Researcher: The binder covers a mostly helical surface of MgrA, an HTH-type transcriptional regulator from Staphylococcus aureus, where aromatic and aliphatic side chains lie beside several arginines. It is an 81-residue minibinder.

The target sequence is: SDQHNLKEQLCFSLYNAQRQVNRYYSNKVFKKYNLTYPQFLVLTILWDESPVNVKKVVTELALDTGTVSPLLKRMEQVDLIKRERSEVDQREVFIHLTDKSETIRPELSNASDKVASASSLSQDEVKELNRLLGKVIHAFDETKEK

The starting design is: PSEEEKQEYFIRIMGYMNFLEWFFIDQELDDLFMAFVRSGFSAEAGQRFMDKLQRMIDKEDDPYVKFHLREARELARLLSQ

Computed backbone of the complex, before any changes:
């Protein structure tokens, strides 16, 4: 066919699917707490283990350091986290939950389950979609090609 | 710009829009971008989207975030030609 390469079609589909999911969470959940989806992901790490070194956030989210610093600064400005420089090694920065982010925790702890429930996807379809997304992620994962 | 160039700019601007989502809850920006896309990158929808980006640039203090806003605005300009 005259269709352009598959990446261009796939890239928009992935972008738009993520956009629609994000609009759902923003309208139903995150706007109430003035929270972005990536900020929610940071909180998910902290709700599992807190305090954590900033390096763990970078690793878990596969972010560059240029992105992490302004992200965390914004979260601290709205009292979602506190940053604490280590007294032992001042190059280490630790991230703590706040009373605000602990108060949010119960309402958001199962937010990812809400996407599956809101979609028309069966449990088998969710599993298959995650498998296919894994193949896409694996194919383009620059850390694997180190 | 050629059709190939428009495709490149479109892929790149989607990347910048996805990046900006890390910092902003801004449904107006998202709505204006999608209106721009659905219009086939018309000059009129493009100008509204770029004006919104410019207002965000003017308010932004972080140079890294500001850079990304400016890149999105430039790509929008190129797409709307």
């Amino acid at each position: 066919s005259d269709q352009h390469n598959l990446k261009e079609q796939l890239c928009f589909s992935l972008y738009n699917a993520q956009r629609q999911v994000n609009r759902y969470y923003s309208n139903k959940v995150f706007k109430k707490y003035n929270l972005t989806y990536p900020q929610f992901l940071v909180l998910t790490i902290l709700w599992d283990e807190s305090p954590v070194n900033v390096k763990k956030v970078v690793t878990e989210l596969a972010l560059d350091t240029g992105t992490v610093s302004p992200l965390l600064k914004r979260m601290e400005q709205v009292d979602l986290i506190k940053r604490e420089r280590s007294e032992v090694d001042q190059r280490e920065v630790f991230i703590h939950l706040t009373d605000k982010s602990e108060t949010i925790r119960p309402e958001l702890s199962n937010a990812s389950d809400k996407v599956a429930s809101a979609s028309s996807l069966s449990q088998d379809e969710v599993k298959e979609l995650n498998r296919l997304l894994g193949k896409v992620i694996h194919a383009f994962d620059e850390t694997k090609e180190k | 710009p050629s059709e190939e160039e428009k495709q490149e700019y479109f892929i790149r601007i989607m990347g910048y829009m996805n990046f900006l989502e890390w910092f902003f809850i801004d449904q107006e920006l998202d709505d204006l971008f999608m209106a721009f896309v659905r219009s086939g990158f018309s000059a009129e929808a493009g100008q509204r989207f770029m004006d919104k980006l410019q207002r965000m640039i003017d308010k932004e203090d972080d140079p890294y975030v500001k850079f990304h806003l400016r890149e999105a605005r430039e790509l929008a300009r190129l797409l709307s030609q």

Modeller: All structures and binding effects here are computed estimates that still need experimental testing. Each trial is compared with the best design so far, initially the starting design.

Researcher: Binder D31, in helix 2, forms a salt bridge with target R23. Any binding benefit from D31N?

Modeller: No benefit or harm is predicted, so D31 stays. The neutral asparagine hardly reaches R23, which suggests this salt bridge is dispensable.

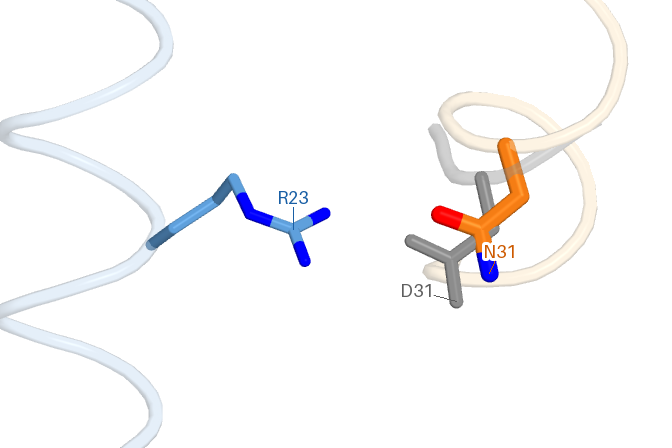
D31N beside target R23, with the old side chain gray, the new one orange and target residues blue. Throughout, dashed lines are the polar contacts of just the one model drawn; a bond that most other predictions lack is treated as absent in the text.

Researcher: Binder M14, in helix 1, rests against target F12 and Y15. Is M14Y predicted to improve on the best design so far?

Modeller: No, it is a large predicted step backward, and M14 stays. The tyrosine cannot be placed reliably, so no contacts explain the loss. A rigid ring may be too bulky beside the target's aromatic pair.

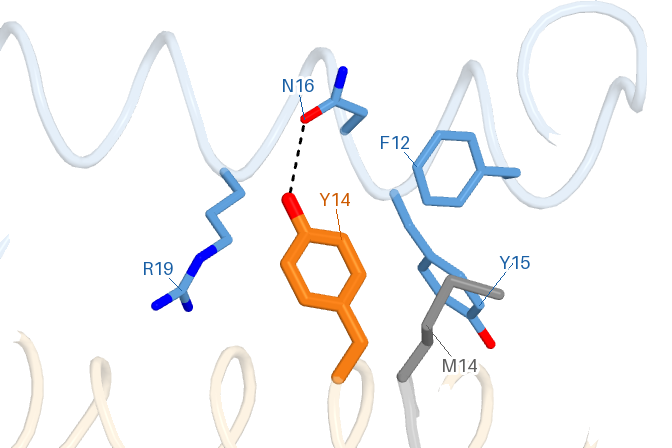
M14Y with target F12, Y15, N16 and R19.

Researcher: Binder W22, in helix 1, touches target P38, L63 and L71. Suppose W22A were present. Would this be a poorer binder?

Modeller: No, it is modelled as about as good, and W22 stays. Alanine still meets P38, and its backbone hydrogen-bonds to target T36, perhaps offsetting the lost ring.

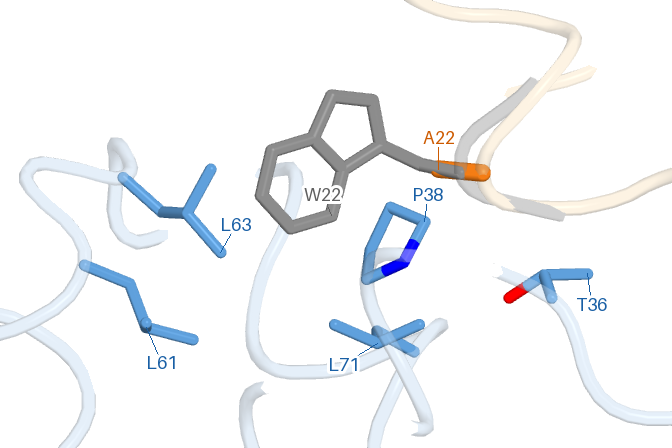
W22A with target T36, P38, L63 and L71.

Researcher: Binder N18, in helix 1, only grazes target Y15 and Q18. Is N18W bad news for binding?

Modeller: Neither good nor bad in the prediction, so it is not kept. Tryptophan lies against Q18, while binder D31 loses its salt bridge. Extra bulk here seems to bring no net gain.

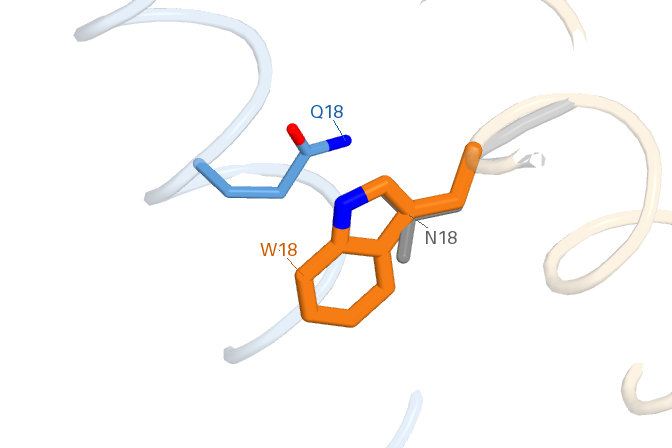
N18W beside target Q18.

Researcher: Binder E21, in helix 1, hydrogen-bonds to target Q18 and N22. Is E21Y worth it?

Modeller: Not for binding; no change is expected, and E21 stays. Tyrosine hydrogen-bonds to target Y15 and leans on Y15 and R19. Contacts with target T67, L71 and R74 drop away elsewhere, so gains and losses may cancel.

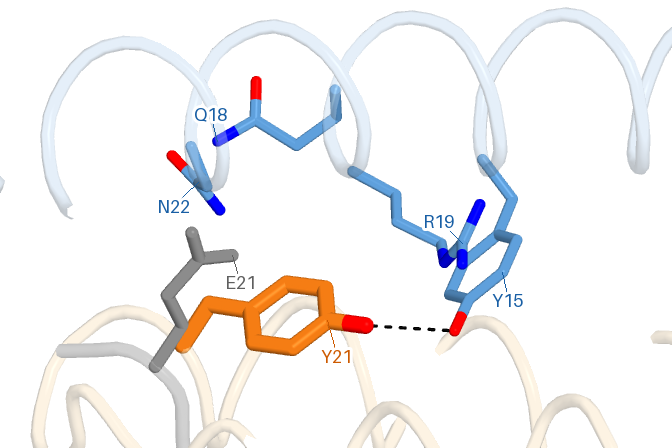
E21Y with target Y15, Q18, R19 and N22.

Researcher: Back to binder M14, against target F12 and Y15. Any binding benefit from M14L?

Modeller: Yes, a predicted benefit, making this the best design so far. Leucine keeps both contacts and adds target C11, while binder F10 and I11 gain contacts with target E8 and K7, respectively. Its compact, branched shape probably fits better than flexible methionine or bulky tyrosine.

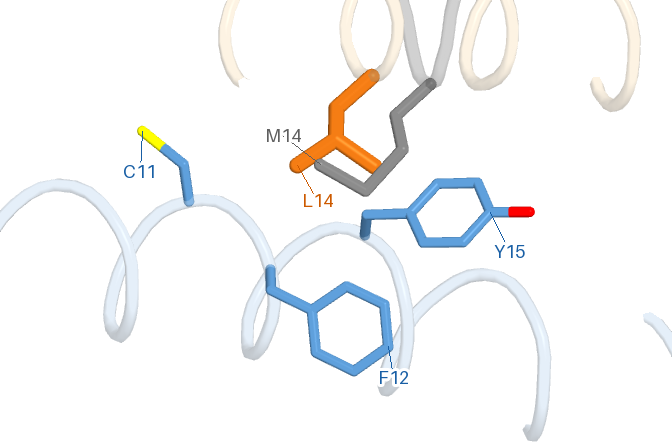
M14L with target C11, F12 and Y15.

Researcher: In that design's helix 1, Q7 hydrogen-bonds to target H4 and N5, and E21 to target Y15. Is Q7R with E21V an improvement?

Modeller: Yes, a predicted improvement, and both are carried forward. Arginine keeps the N5 bond and forms a salt bridge with target E8, while valine sits against Y15. Either charge pairing or nonpolar packing could help, but this trial cannot separate them.

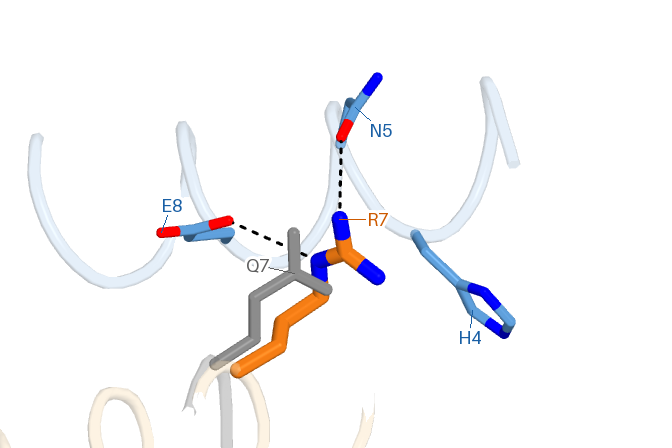
Q7R with target H4, N5 and E8.

Researcher: Binder I25, in a loop, contacts target S26 and T36. Would I25G make a poorer binder?

Modeller: No, a better one by prediction, so it is kept. Glycine only brushes T36, but binder Q27 now lies against target R23 and hydrogen-bonds to target N27. A more flexible loop may let the adjoining helix settle against the target.

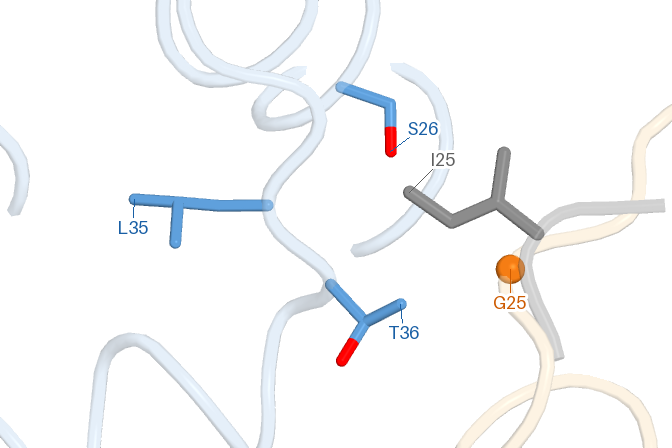
I25G with target S26, L35 and T36.

Researcher: Binder G25 skims target T36, and D30, in helix 2, forms salt bridges with target R19 and R23. Is G25H with D30T bad news?

Modeller: Yes, bad news for predicted binding, and neither is kept. Histidine touches target N22, T36 and Y37 and hydrogen-bonds to S26. Threonine touches R19 and hydrogen-bonds to R23, but the salt bridges are gone. Lost charge, lost loop flexibility or both could be responsible.

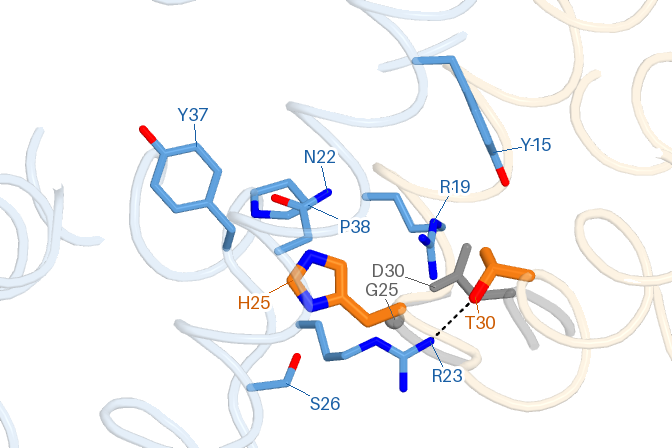
G25H and D30T with target R19, N22, R23, S26 and Y37.

Researcher: Binder I11, in helix 1, touches target K7, E8 and C11. Binder N18 touches target Y15 and hydrogen-bonds to Q18. Is I11Y with N18S worth it?

Modeller: Not for binding; no change is expected, so both are left out. Serine preserves the Y15 contact and bonding to Q18, while tyrosine touches only E8. New contacts between binder R7 and target H4 may compensate.

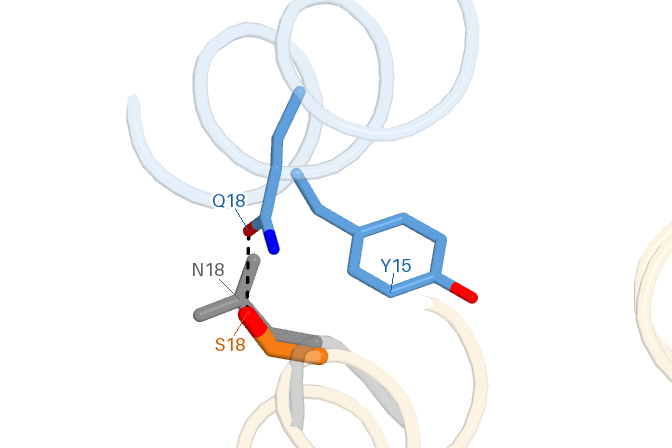
N18S with target Y15 and Q18.

Researcher: Binder N18 therefore still meets target Y15 and Q18, while binder loop residue D61 has no lasting target contact. Any benefit from N18G with D61E?

Modeller: Yes, a predicted benefit, and both join the best design so far. Glycine scarcely meets Y15 and Q18, and glutamate only grazes target K73. The contacts do not explain the gain, and neither mutation can be credited alone.

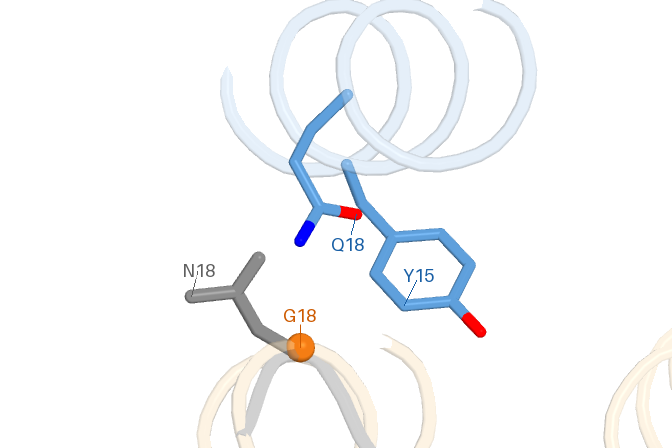
N18G with target Y15 and Q18.

Researcher: Binder R7 bonds to target N5 and E8, and binder loop residue D62 rests on target P70. Is R7Y with D62L an improvement?

Modeller: No, a large predicted step backward, so both are dropped. Tyrosine touches target H4 and E8 without the salt bridge. Leucine meets target P70, K73 and R74, and binder Y64 loses its hydrogen bond to target D64. Removing an acid near those basic residues may hurt, though either mutation could contribute.

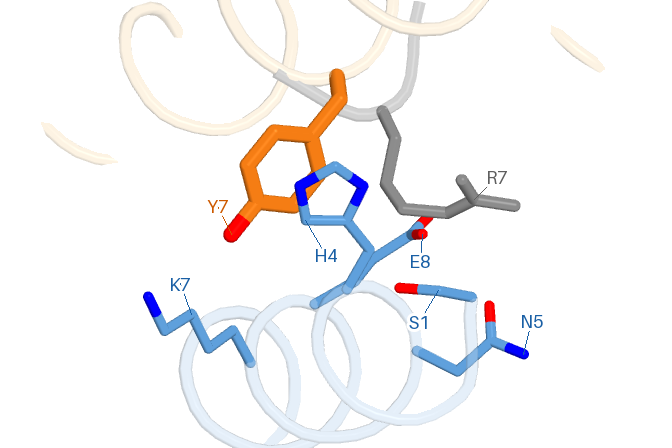
R7Y with target H4, N5, K7 and E8.

Researcher: Binder M17, in helix 1, lies against target Y15. Suppose M17E were present. Would binding be poorer?

Modeller: Yes, far poorer in the prediction, and M17 stays. There is no trustworthy placement for the glutamate. Burying a charge against an aromatic ring is plausibly costly, but no contacts confirm that.

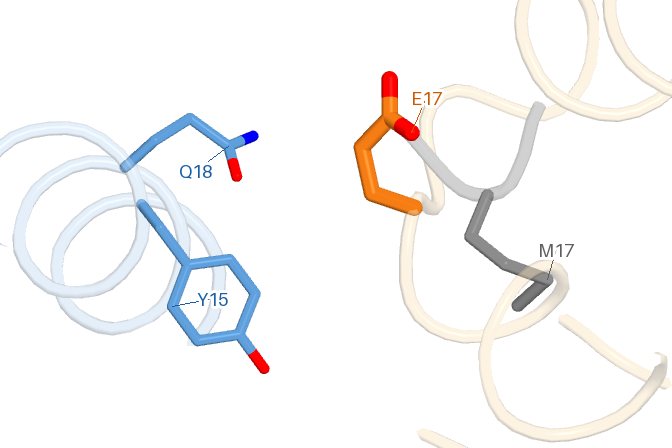
M17E with target Y15 and Q18.

Researcher: In binder helix 1, F10 touches target E8 and F12, and F23 touches target P70, L71 and R74. Is F10M with F23W bad news?

Modeller: Neither good nor bad, as modelled, so both phenylalanines stay. Methionine keeps the same partners, and tryptophan trades R74 for target T67. Both sites appear to tolerate another large hydrophobic side chain.

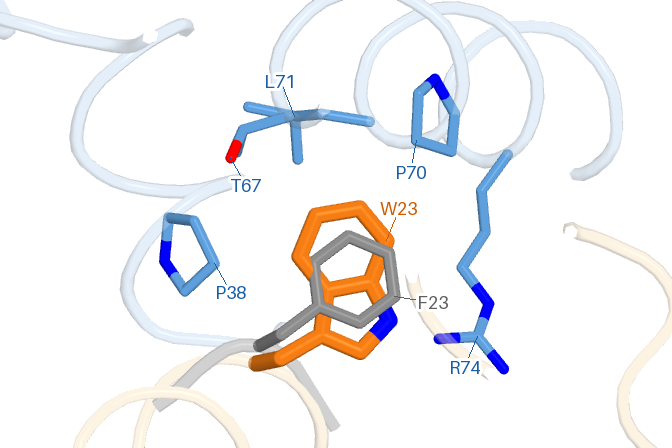
F23W with target T67, P70, L71 and R74.

Researcher: Binder Q27, in helix 2, touches target R23 and hydrogen-bonds to N27. Binder F49, in helix 3, makes no consistent target contact. Is Q27S with F49L worth it?

Modeller: Probably not; binding is predicted to fall, and neither is kept. Serine hardly reaches R23 and loses the N27 bond, while leucine also lacks a target partner. Serine may be too short, or F49L may disturb the binder's own packing.

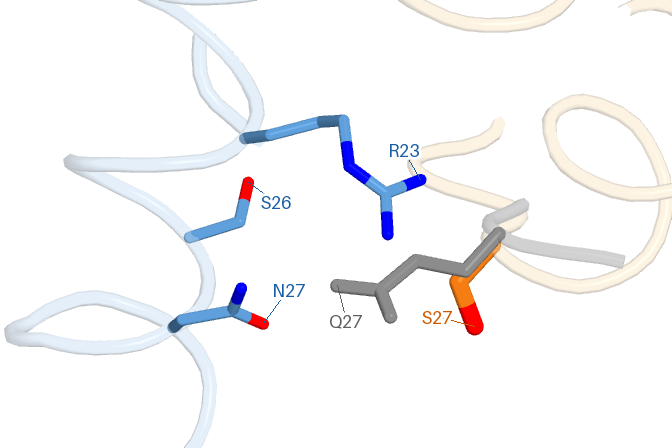
Q27S with target R23, S26 and N27.

Researcher: Binder R7 hydrogen-bonds to target N5 and pairs with E8, while A43, in binder helix 3, has no regular target partner. Any benefit from R7E with A43S?

Modeller: No predicted benefit, and no harm, so neither is adopted. Glutamate touches target H4 and E8 despite sharing E8's charge, and serine gains no partner. This suggests the salt bridge at binder position 7 is not essential.

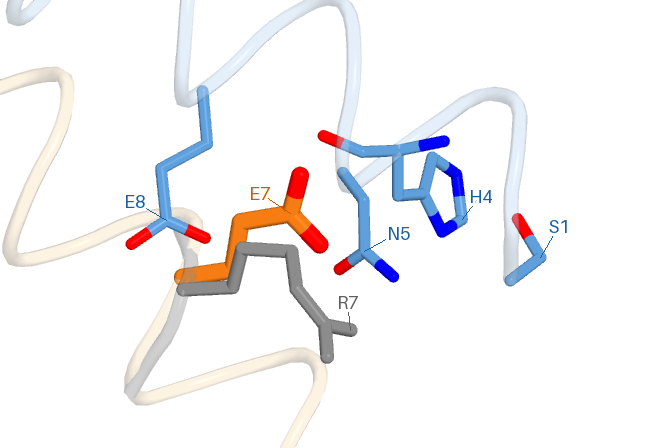
R7E with target H4, N5 and E8.

Researcher: Binder I11 touches target K7 and E8, and binder L14 touches target C11, F12 and Y15. Is I11F with L14M an improvement?

Modeller: No, a predicted step backward, and both are rejected. Phenylalanine touches only E8, and methionine loses C11. That fits the earlier preference for leucine, although I11F may share the blame.

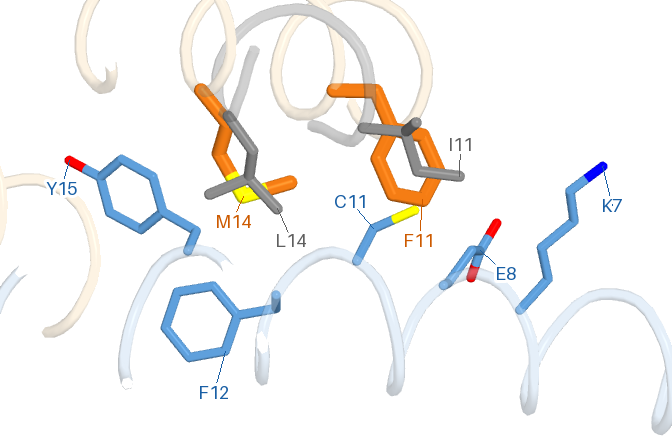
I11F and L14M with target K7, E8, C11, F12 and Y15.

Researcher: Binder W22 now sits against target P38, L63 and T67, and binder D30 pairs with target R19 and R23. Would W22T with D30M make a poorer binder?

Modeller: Yes, a far poorer one is predicted, so neither is kept. Threonine touches P38 and hydrogen-bonds to target Q18, while methionine touches R19 without any salt bridge. Since W22A is tolerated in the starting design, the lost charge is the likelier cause, though it is never tested alone.

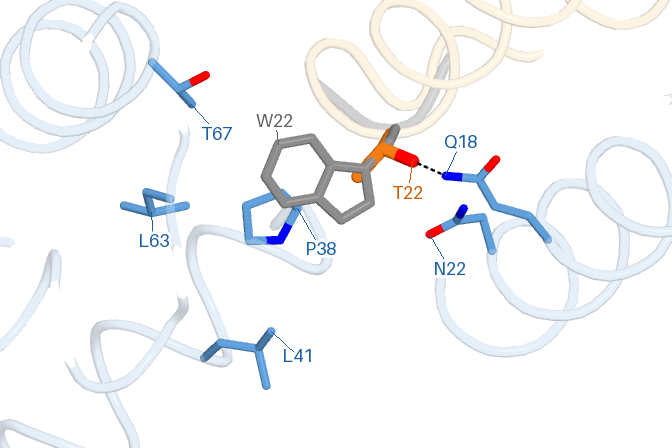
W22T with target Q18, P38, L63 and T67.

Researcher: Which design is best overall?

Modeller: The one carrying Q7R, M14L, N18G, E21V, I25G and D61E. It is predicted to bind far better than the start, and its interface is modelled with confidence.

Its sequence is: PSEEEKREYFIRILGYMGFLVWFFGDQELDDLFMAFVRSGFSAEAGQRFMDKLQRMIDKEEDPYVKFHLREARELARLLSQ

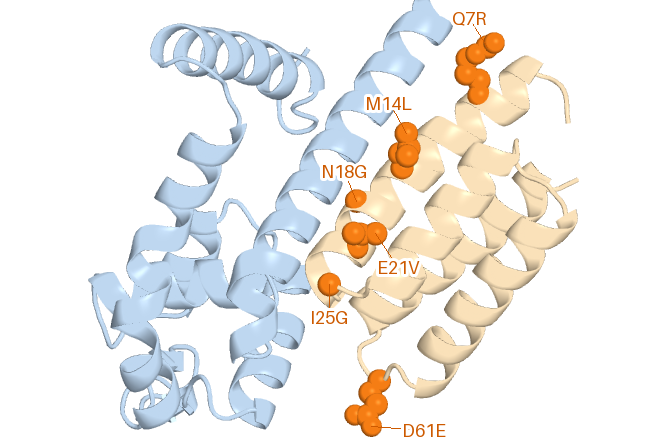
The final complex, with the target pale blue, the binder pale orange and side chains that differ from the start as orange spheres.

Researcher: What does this target want from a binder?

Modeller: The predictions favor nonpolar side chains around target C11, F12 and Y15, supplied by binder F10, L14, M17, F33 and M34. The clearest evidence is for leucine at 14, and against tyrosine there or glutamate at 17. Binder W22 and F23 cover another patch, around target P38, P70 and L71, that seems more tolerant of size changes.

Near target R19, R23 and N27, they favor aspartate at binder position 30 and a long hydrogen-bonding glutamine at 27, though both inferences rest on paired mutations. The same caution applies to keeping binder D62 and to choosing glycine at 18 with glutamate at 61. Glycine at loop position 25 is favored on its own, while the salt bridges at binder positions 7 and 31 look optional. Overall, the predictions favor a snug hydrophobic fit beside an acid facing the target's arginines, avoiding excess bulk or charge where binder positions 14 and 17 meet the target.